# Fitting a nanobody to RNA 2',3'-cyclic phosphodiesterase

How does a binder cover a surface where charged and nonpolar groups lie side by side? Our site, on the RNA 2',3'-cyclic phosphodiesterase of a Marinimicrobia bacterium, mixes arginines and acidic residues with prolines, leucines and aromatic rings. Burying nonpolar surface is generally favorable, but a polar group stripped of water needs a new partner.

The target sequence: MAPDRLKRTFLAVELPHEVKQVAIQLQTTVEAKPKVVKWVKAANIHLTLRFIGPTPEEEMPKINAAVAGAVKGYRDIKLRVNGTGVFPKPQRPRILWLGVEGDVEPLRELVTAINGALNEMGYPAEERLYTPHITIARIKYPQKVTPDVTTFLNCEYEPVDVSVENVKFFQSDLVPGGPIYTLLGVHHLSPEETTASDV

The starting nanobody: QWQLVESGGGLVQAGGSLRLSCTASGFTLSEPIVGWYRQTAGNEREWVAFIKSPRFTLYADSVKGRFTISRDNAKNTVYLQMNSLKPEDTAVYYCAALGRSESDFEHWGQGTPVTVSS

Here is the predicted structure of the unmutated complex.
């Protein structure tokens, strides 16, 4: 019997170079050793729409088909990357992120449609409200000293306009140098000029 | 310090049963996706079973119907009940705990050997 293959997968929006440059710029706002603060590599910065997790390899074409169907009729979504934040709170931060503004409710609706299609395949989402954010660092605990994120939280940068034109399906492999993301599919939304009346 | 410890492995005759345990210290198992892999010498690890929530479990085809994964949050432990064991189930079994995002942690135990004799 051939061994089954199981991959770790997710759906995301890739971000323009300007957002990656903001993330690099903001690395100077937190003074901490590399073992305490793990900055996301610029090439890996993205906006997550849905983490799927363990996925049998033979299911991947079916997931691509389901996502392609779910995104039909959704027009391009206009977002603006602006602001900074932390989860869960500044006194014990675990995630440092860039904020997302603009057409956030259309984005939530798109995520809901994707989650519905995946639920029908047996990949249910958690019932929490989708909160868009762009992770740029993770803080490792336990540590003797919590990194000071005050400068990060007070920092301003030139907001970046982003057009969500497609949804990408990725495989994630965790290796010593950080995660490696492998593209498994691309699913285009409808161009703005062609779909205003279809939804 | 986090740690995952597997236990419950051993020698069993074909057709028998074993229950493997995976207990965490230094972190809780209630939120992560937890699973079992197995490995024979000279081969890559293959997945066996995963539990994401009480209503979401995945099983490899080779064990479906024979193995059951479950979670006991009070004991911070995930179990693998292995019934109707076959010689081809002989392997070192590893517990893994995976964070719920694409870049989150991946923690592994040291493994527990299982030998199924014919």
């Amino acid at each position: 019997m051939a061994p089954d293959r199981l991959k770790r997968t997710f759906l995301a929006v890739e971000l323009p170079h300007e957002v990656k440059q903001v993330a690099i710029q903001l690395q100077t706002t937190v003074e901490a050793k590399p073992k305490v603060v793990k900055w996301v590599k610029a090439a890996n910065i993205h906006l997550t729409l849905r983490f799927i997790g363990p996925t049998p390899e033979e299911e991947m074409p079916k997931i691509n088909a389901a996502v392609a169907g779910a995104v039909k009729g959704y027009r391009d979504i206009k977002l603006r990357v602006n602001g900074t934040g932390v989860f869960p709170k500044p006194q014990r931060p675990r995630i440092l992120w860039l904020g997302v503004e603009g057409d956030v409710e259309p984005l939530r609706e798109l995520v809901t449609a994707i989650n519905g299609a995946l639920n029908e395949m047996g990949y249910p989402a958690e019932e929490r409200l989708y909160t868009p954010h762009i992770t740029i660092a993770r803080i490792k605990y336990p540590q003797k000293v919590t990194p000071d994120v005050t400068t990060f939280l007070n920092c301003e940068y030139e907001p970046v306009d982003v057009s969500v034109e497609n949804v990408k399906f990725f495989q994630s492999d965790l290796v010593p140098g950080g995660p490696i993301y492998t593209l498994l599919g691309v699913h285009h939304l409808s161009p703005e000029e062609t779909t205003a009346s279809d939804v | 310090q986090w740690q995952l410890v597997e236990s419950g492995g051993g020698l069993v005759q074909a057709g028998g049963s074993l229950r493997l345990s995976c207990t965490a210290s230094g972190f809780t198992l209630s939120e992560p996706i937890v699973g079992w892999y197995r490995q024979t010498a000279g081969n890559e690890r293959e997945w066996v079973a995963f539990i994401k929530s009480p209503r979401f479990t995945l099983y490899a085809d080779s064990v479906k119907g024979r193995f059951t994964i479950s979670r006991d949050n009070a004991k911070n432990t995930v179990y693998l009940q292995m019934n109707s064991l076959k010689p081809e189930d002989t392997a070192v079994y590893y517990c893994a705990a995976l964070g719920r995002s694409e870049s989150d942690f991946e923690h592994w135990g040291q493994g527990t050997p299982v030998t199924v004799s014919s």

All structures and binding effects here are computed from a model's assessment of the interface, not measured. Numbering runs sequentially along each chain, without an antibody scheme. Each trial makes substitutions in the template, the best binder so far, and is compared with it.

## 1. S101W

Binder S101, in CDR3, makes a backbone hydrogen bond with target R8 and also hydrogen-bonds to R138. S101W is expected to give a much weaker binder. The model finds no reliable pose, possibly because an indole cannot fit where serine sat.

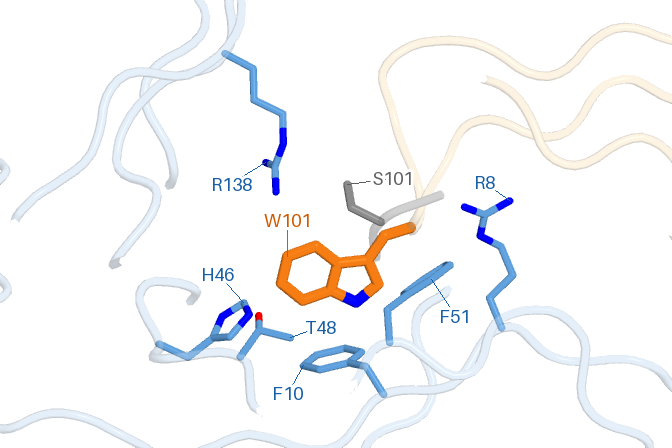
S101W near target R8, F51 and R138, with the old side chain gray, the new one orange and target residues blue. Only one of the repeated predictions is pictured each time, with dashes for its possible hydrogen bonds; the discussion ignores those that don't recur across predictions.

## 2. G99Y, S103D and F105I

In CDR3, G99 grazes target R8 and F51, S103 hydrogen-bonds to target R138, and F105 brushes target R8 and L174. Together, G99Y, S103D and F105I underperform in silico. No dependable pose emerges, and we cannot assign the loss to any one substitution.

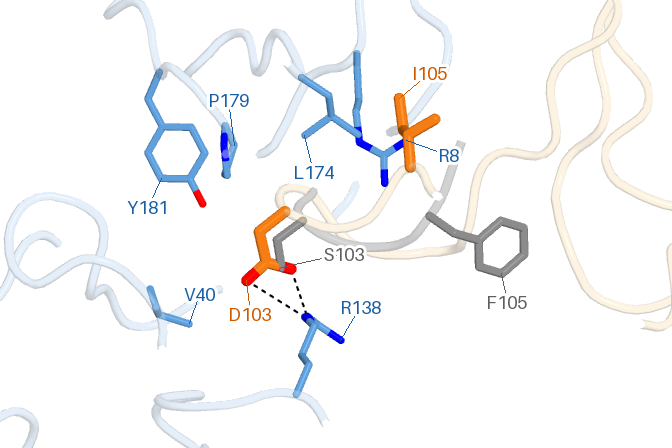
S103D and F105I with target R8, R138 and L174.

## 3. G99K

G99K alone replaces the glycine lying lightly against target R8 and F51. It is predicted to be very harmful. The binder's placement becomes uncertain; lysine may be repelled by the arginine, or the loop may need glycine's small size and flexibility.

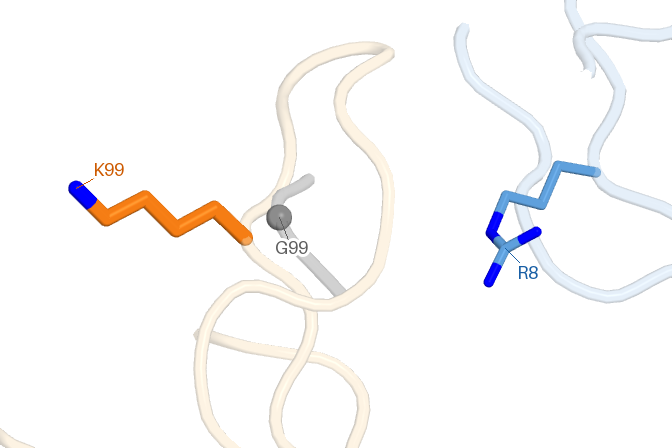
G99K beside target R8.

## 4. L58M, L98E and S101I

Binder L58, in CDR2, skims target P54, while L98, in CDR3, skims target R8 and P54. Binder S101 bonds to target R8 and R138. Combining L58M, L98E and S101I underperforms badly in silico, leaving no trustworthy pose. Losing serine again may matter, but the effects cannot be separated.

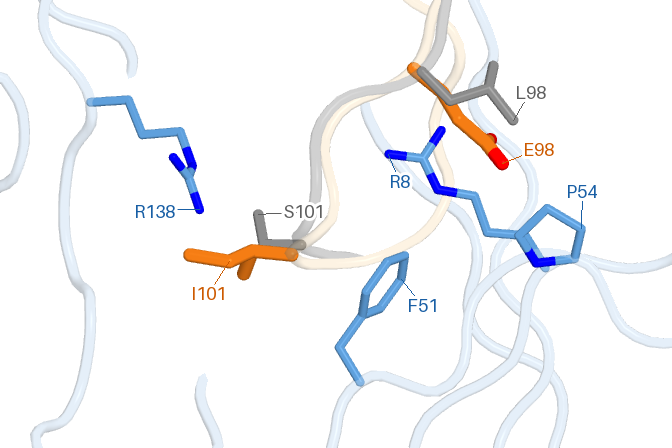
S101I and L98E, laid onto the template's pose, with target R8, P54 and R138.

## 5. R100M

In CDR3, R100 rests against target E126 and forms a salt bridge with it. The R100M variant is expected to be a much weaker binder, and the model cannot place it with confidence. Methionine cannot keep the charge pair, which may contribute to the loss in this template.

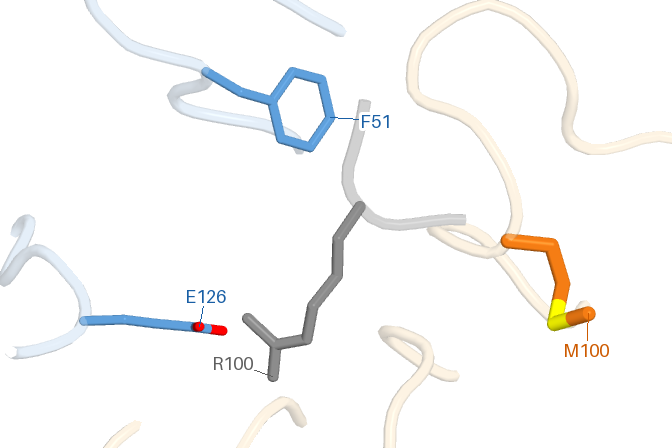
R100M, laid onto the template's pose, with target F51 and E126.

## 6. E106D

E106D shortens a CDR3 acid that makes only glancing contact with target R8 and L174. The substitution is predicted to be helpful and enters the template.

D106 forms a salt bridge with target R8, and binder F105 settles against target L174. Meanwhile, binder F56 loses its packing with target Y123, and binder R100 approaches the like-charged target R128. Since the charge is unchanged, the gain probably comes from better placement of the carboxylate.

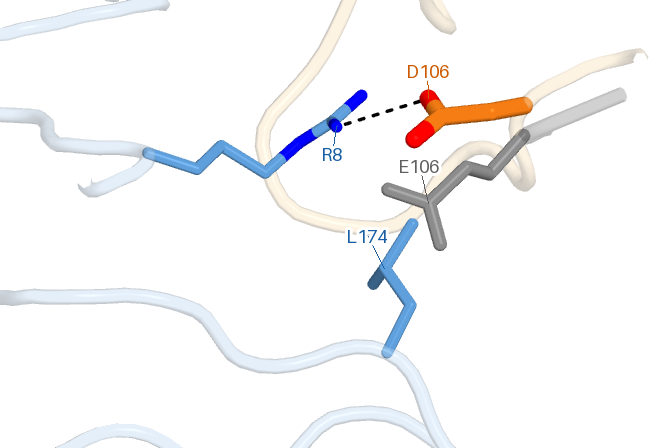
E106D with target R8 and L174.

## 7. K52N

In this template, K52 of CDR2 only just reaches target P124 and E126. K52N underperforms in silico and is not kept. Asparagine retains a faint contact with target P124, and binder L58 now leans on target P56. These contacts do not explain the loss.

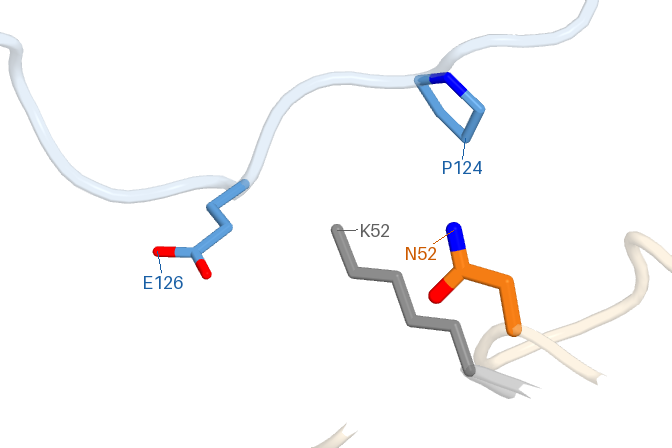
K52N with target P124 and E126.

## 8. K52N, L58H and L98F

K52N now comes with L58H and L98F. Beforehand, K52 grazes target P124 and E126, L58 grazes target P54, and L98 packs against that same proline. The variant outperforms the template in silico, so all three substitutions are carried forward.

N52 and H58 both hydrogen-bond to the backbone of target G122. N52 also lies against target P124, and H58 against target G122 and Y123. F98 covers target L6 and P54, and binder F50 gains contact with target P56. Polar bonds to the loop and broader nonpolar packing may both contribute. Since K52N alone is predicted to be harmful, the gain seems to need at least one of its companions.

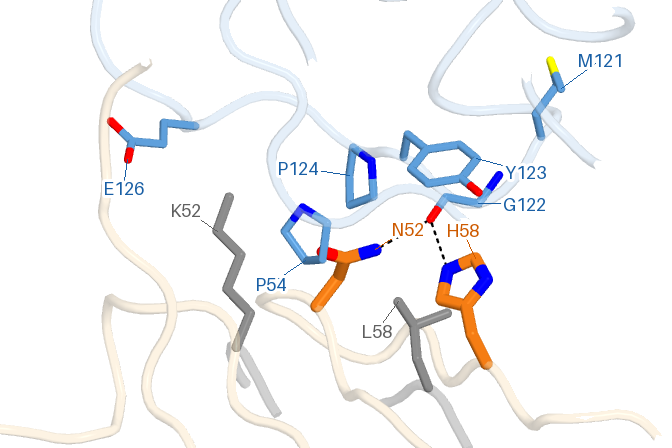
K52N and L58H with target G122, Y123 and P124.

## 9. R100S, D104G and F105W

Binder R100 pairs with target E126 near R128, D104 makes a backbone hydrogen bond with target R8, and F105 rests on target L174. With R100S, D104G and F105W, the design is expected to be a far weaker binder. There is no credible pose to inspect, though altering size, charge and flexibility together could disturb CDR3's shape.

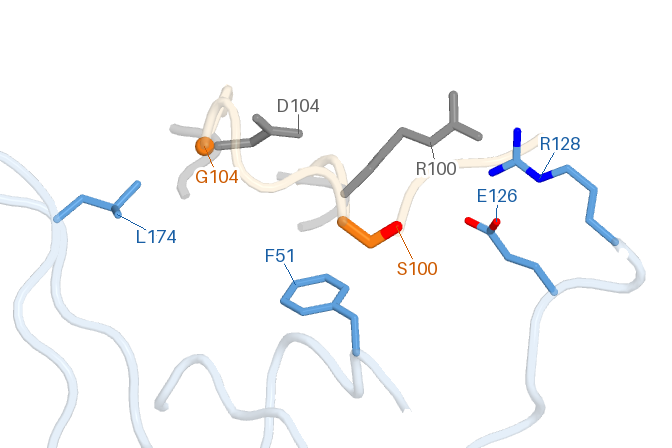
R100S and D104G, laid onto the template's pose, with target E126, R128 and L174.

## 10. S103L

S103L removes the hydroxyl from a residue that hydrogen-bonds to target R138. It is predicted to be very harmful. The binder shifts, with L103 against target F87 and I95 and making a backbone hydrogen bond with R94. Binder H58 loses its bond to target G122, and binder W47 leaves target D4. Leucine may favor a different, nonpolar patch at the expense of existing contacts.

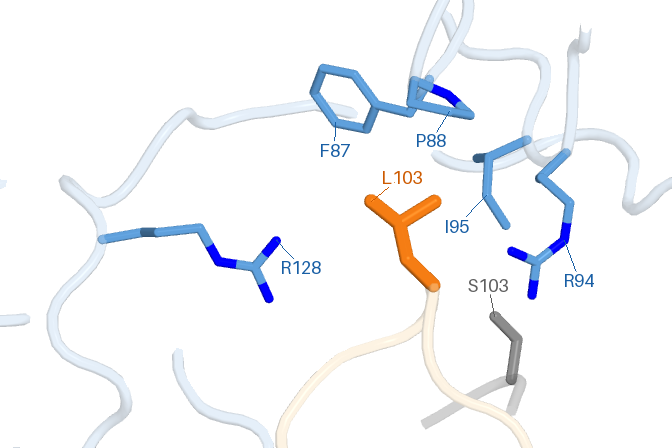
S103L with target F87, R94 and I95, the old binder laid onto the new pose.

## 11. N52E, F56Y and H58F

In CDR2, N52 and H58 bond to the backbone of target G122, while F56 lies on target G122 and P124. The combination of N52E, F56Y and H58F underperforms severely in silico, and its pose is unresolved. Neither glutamate nor phenylalanine normally offers a side-chain hydrogen-bond donor, a plausible cause that this trial does not isolate.

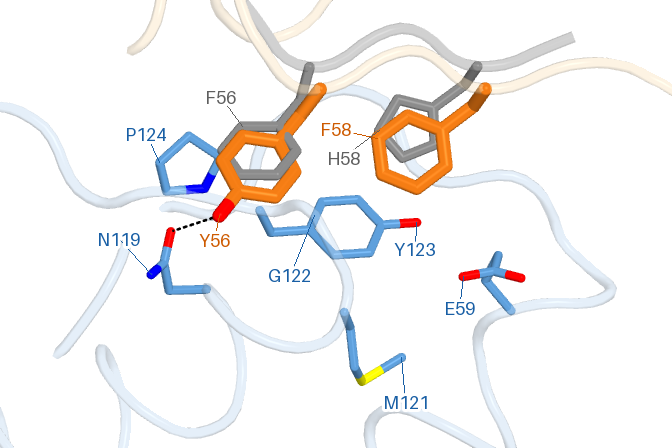
H58F and F56Y with target N119, G122, Y123 and P124.

## 12. N52Y

N52Y enlarges the residue that bonds to target G122 and packs against P124. A weaker binder is expected. Y52 hydrogen-bonds instead to the backbone of target I52 and P54, and contacts target Y123 and P124. These reasonable-looking contacts leave the loss unexplained.

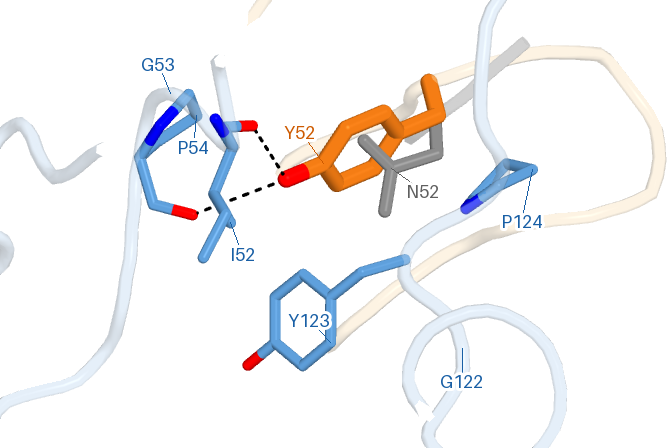
N52Y with target I52, P54, Y123 and P124.

## 13. R100T

R100T removes the arginine that pairs with target E126 and sits near target R128. It is predicted to be harmless but no improvement, so the template keeps arginine.

T100 merely brushes target F51. Losing an attraction and a repulsion together may roughly cancel. That repulsion is absent from the template of trial 5, which could explain the contrast with R100M, although the replacement also differs.

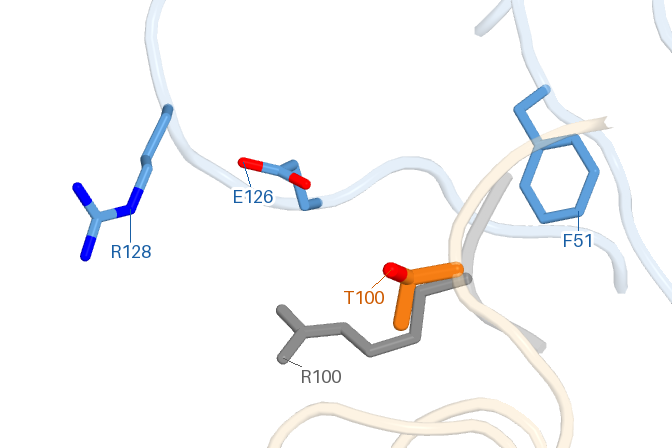
R100T with target F51, E126 and R128.

## 14. S103D

S103D, alone this time, replaces the serine bonded to target R138. The variant is expected to be a stronger binder and becomes the template.

D103 forms a salt bridge with target R138, packs against R138 and P179, and hydrogen-bonds to target Y181. Binder F56 also gains contact with target N119. Aspartate probably suits this spot by adding a complementary charge while staying short and polar. The loss in trial 2 may therefore reflect the accompanying substitutions or the earlier template.

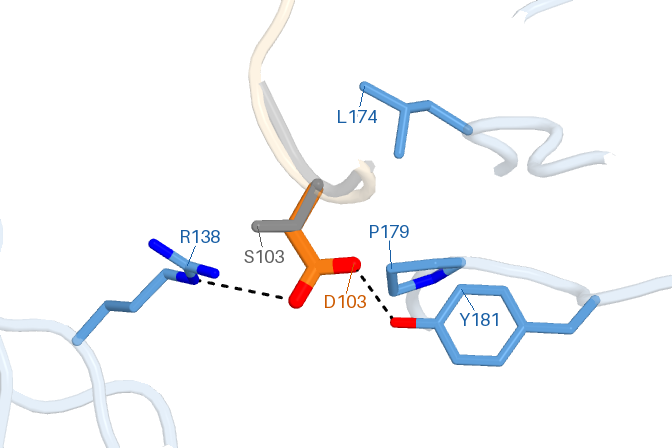
S103D with target R138, P179 and Y181.

## 15. D103M

D103M puts a flexible, nonpolar side chain where aspartate engages target R138, P179 and Y181. In silico, it underperforms by a wide margin. The pose moves, bringing M103 against target F87, P88 and I95, with a backbone hydrogen bond to R94. Binder E44 loses its salt bridge with target R5, and binder F50 leaves target P54. As with leucine, the new packing apparently cannot repay what is lost.

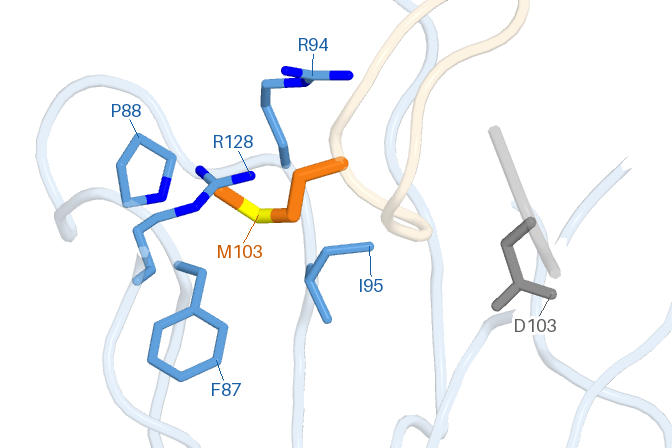
D103M with target F87, P88, R94 and I95, the old binder laid onto the new pose.

## 16. D103F

D103F exchanges the same aspartate, the partner of target R138 and Y181, for an aromatic residue. It is predicted to be highly harmful. In a displaced pose, F103 meets target F87, I95 and H133, while binder H58 and F98 lose their packing with target G122 and L6, respectively. A larger nonpolar side chain again seems to pull the interface out of register.

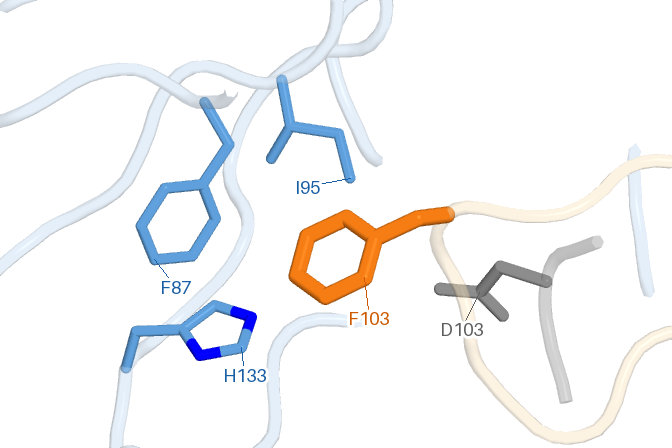
D103F with target F87, I95 and H133, the old binder laid onto the new pose.

## 17. F50Y

F50Y adds a hydroxyl to the CDR2 ring that covers target L6, P54 and P56. This variant is expected to be a weaker binder, so phenylalanine stays. Y50 keeps the packing and hydrogen-bonds to the backbone of target P54, but binder F56 loses contact with target N119. The new bond may not repay the cost of desolvating the hydroxyl.

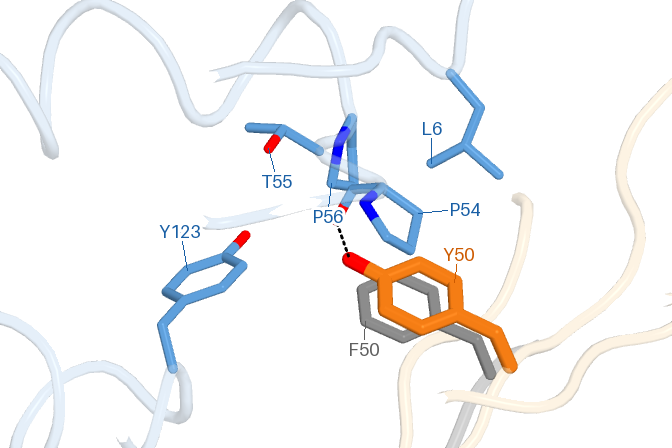
F50Y with target L6, P54 and P56.

## What this target wants from a binder

The best design carries K52N, L58H, L98F, S103D and E106D. Its interface is confidently modelled, and it is expected to be a much stronger binder than the starting nanobody.

Its sequence: QWQLVESGGGLVQAGGSLRLSCTASGFTLSEPIVGWYRQTAGNEREWVAFINSPRFTHYADSVKGRFTISRDNAKNTVYLQMNSLKPEDTAVYYCAAFGRSEDDFDHWGQGTPVTVSS

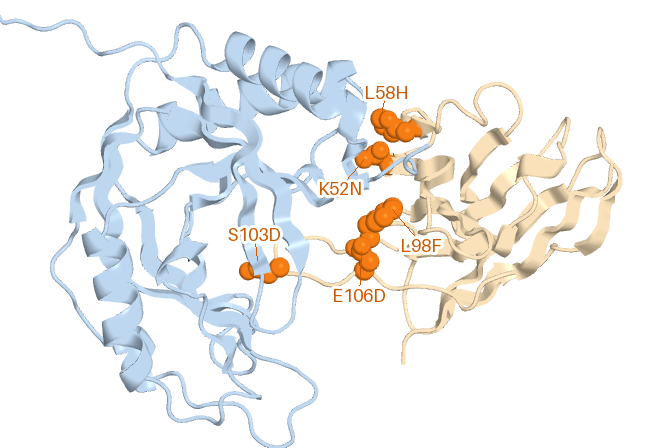
The final complex, with the target pale blue, the binder pale orange and side chains that differ from the start as orange spheres.

The predictions favor short acids in CDR3, with D103 facing target R138 and D106 facing target R8. Each is supported by a single-substitution trial. Binder E102, never varied, lies among target F10, F51 and Y181 and hydrogen-bonds to target H46 and T48.

Binder I33, Y37, W47, F50 and F98 provide largely nonpolar cover for the target patch of L6, P54 and P56. At the target loop around G122, the favored design uses polar N52 and H58 beside aromatic F56. The evidence supports N52, H58 and F98 only as a set.

The predictions argue for keeping binder positions 99 and 101 small, and against tyrosine at 50 or 52. Position 100 tolerates threonine in one template but not methionine in another. The most consistent warning is against large nonpolar side chains at 103, where every one tried shifts the modelled pose and sharply weakens predicted binding.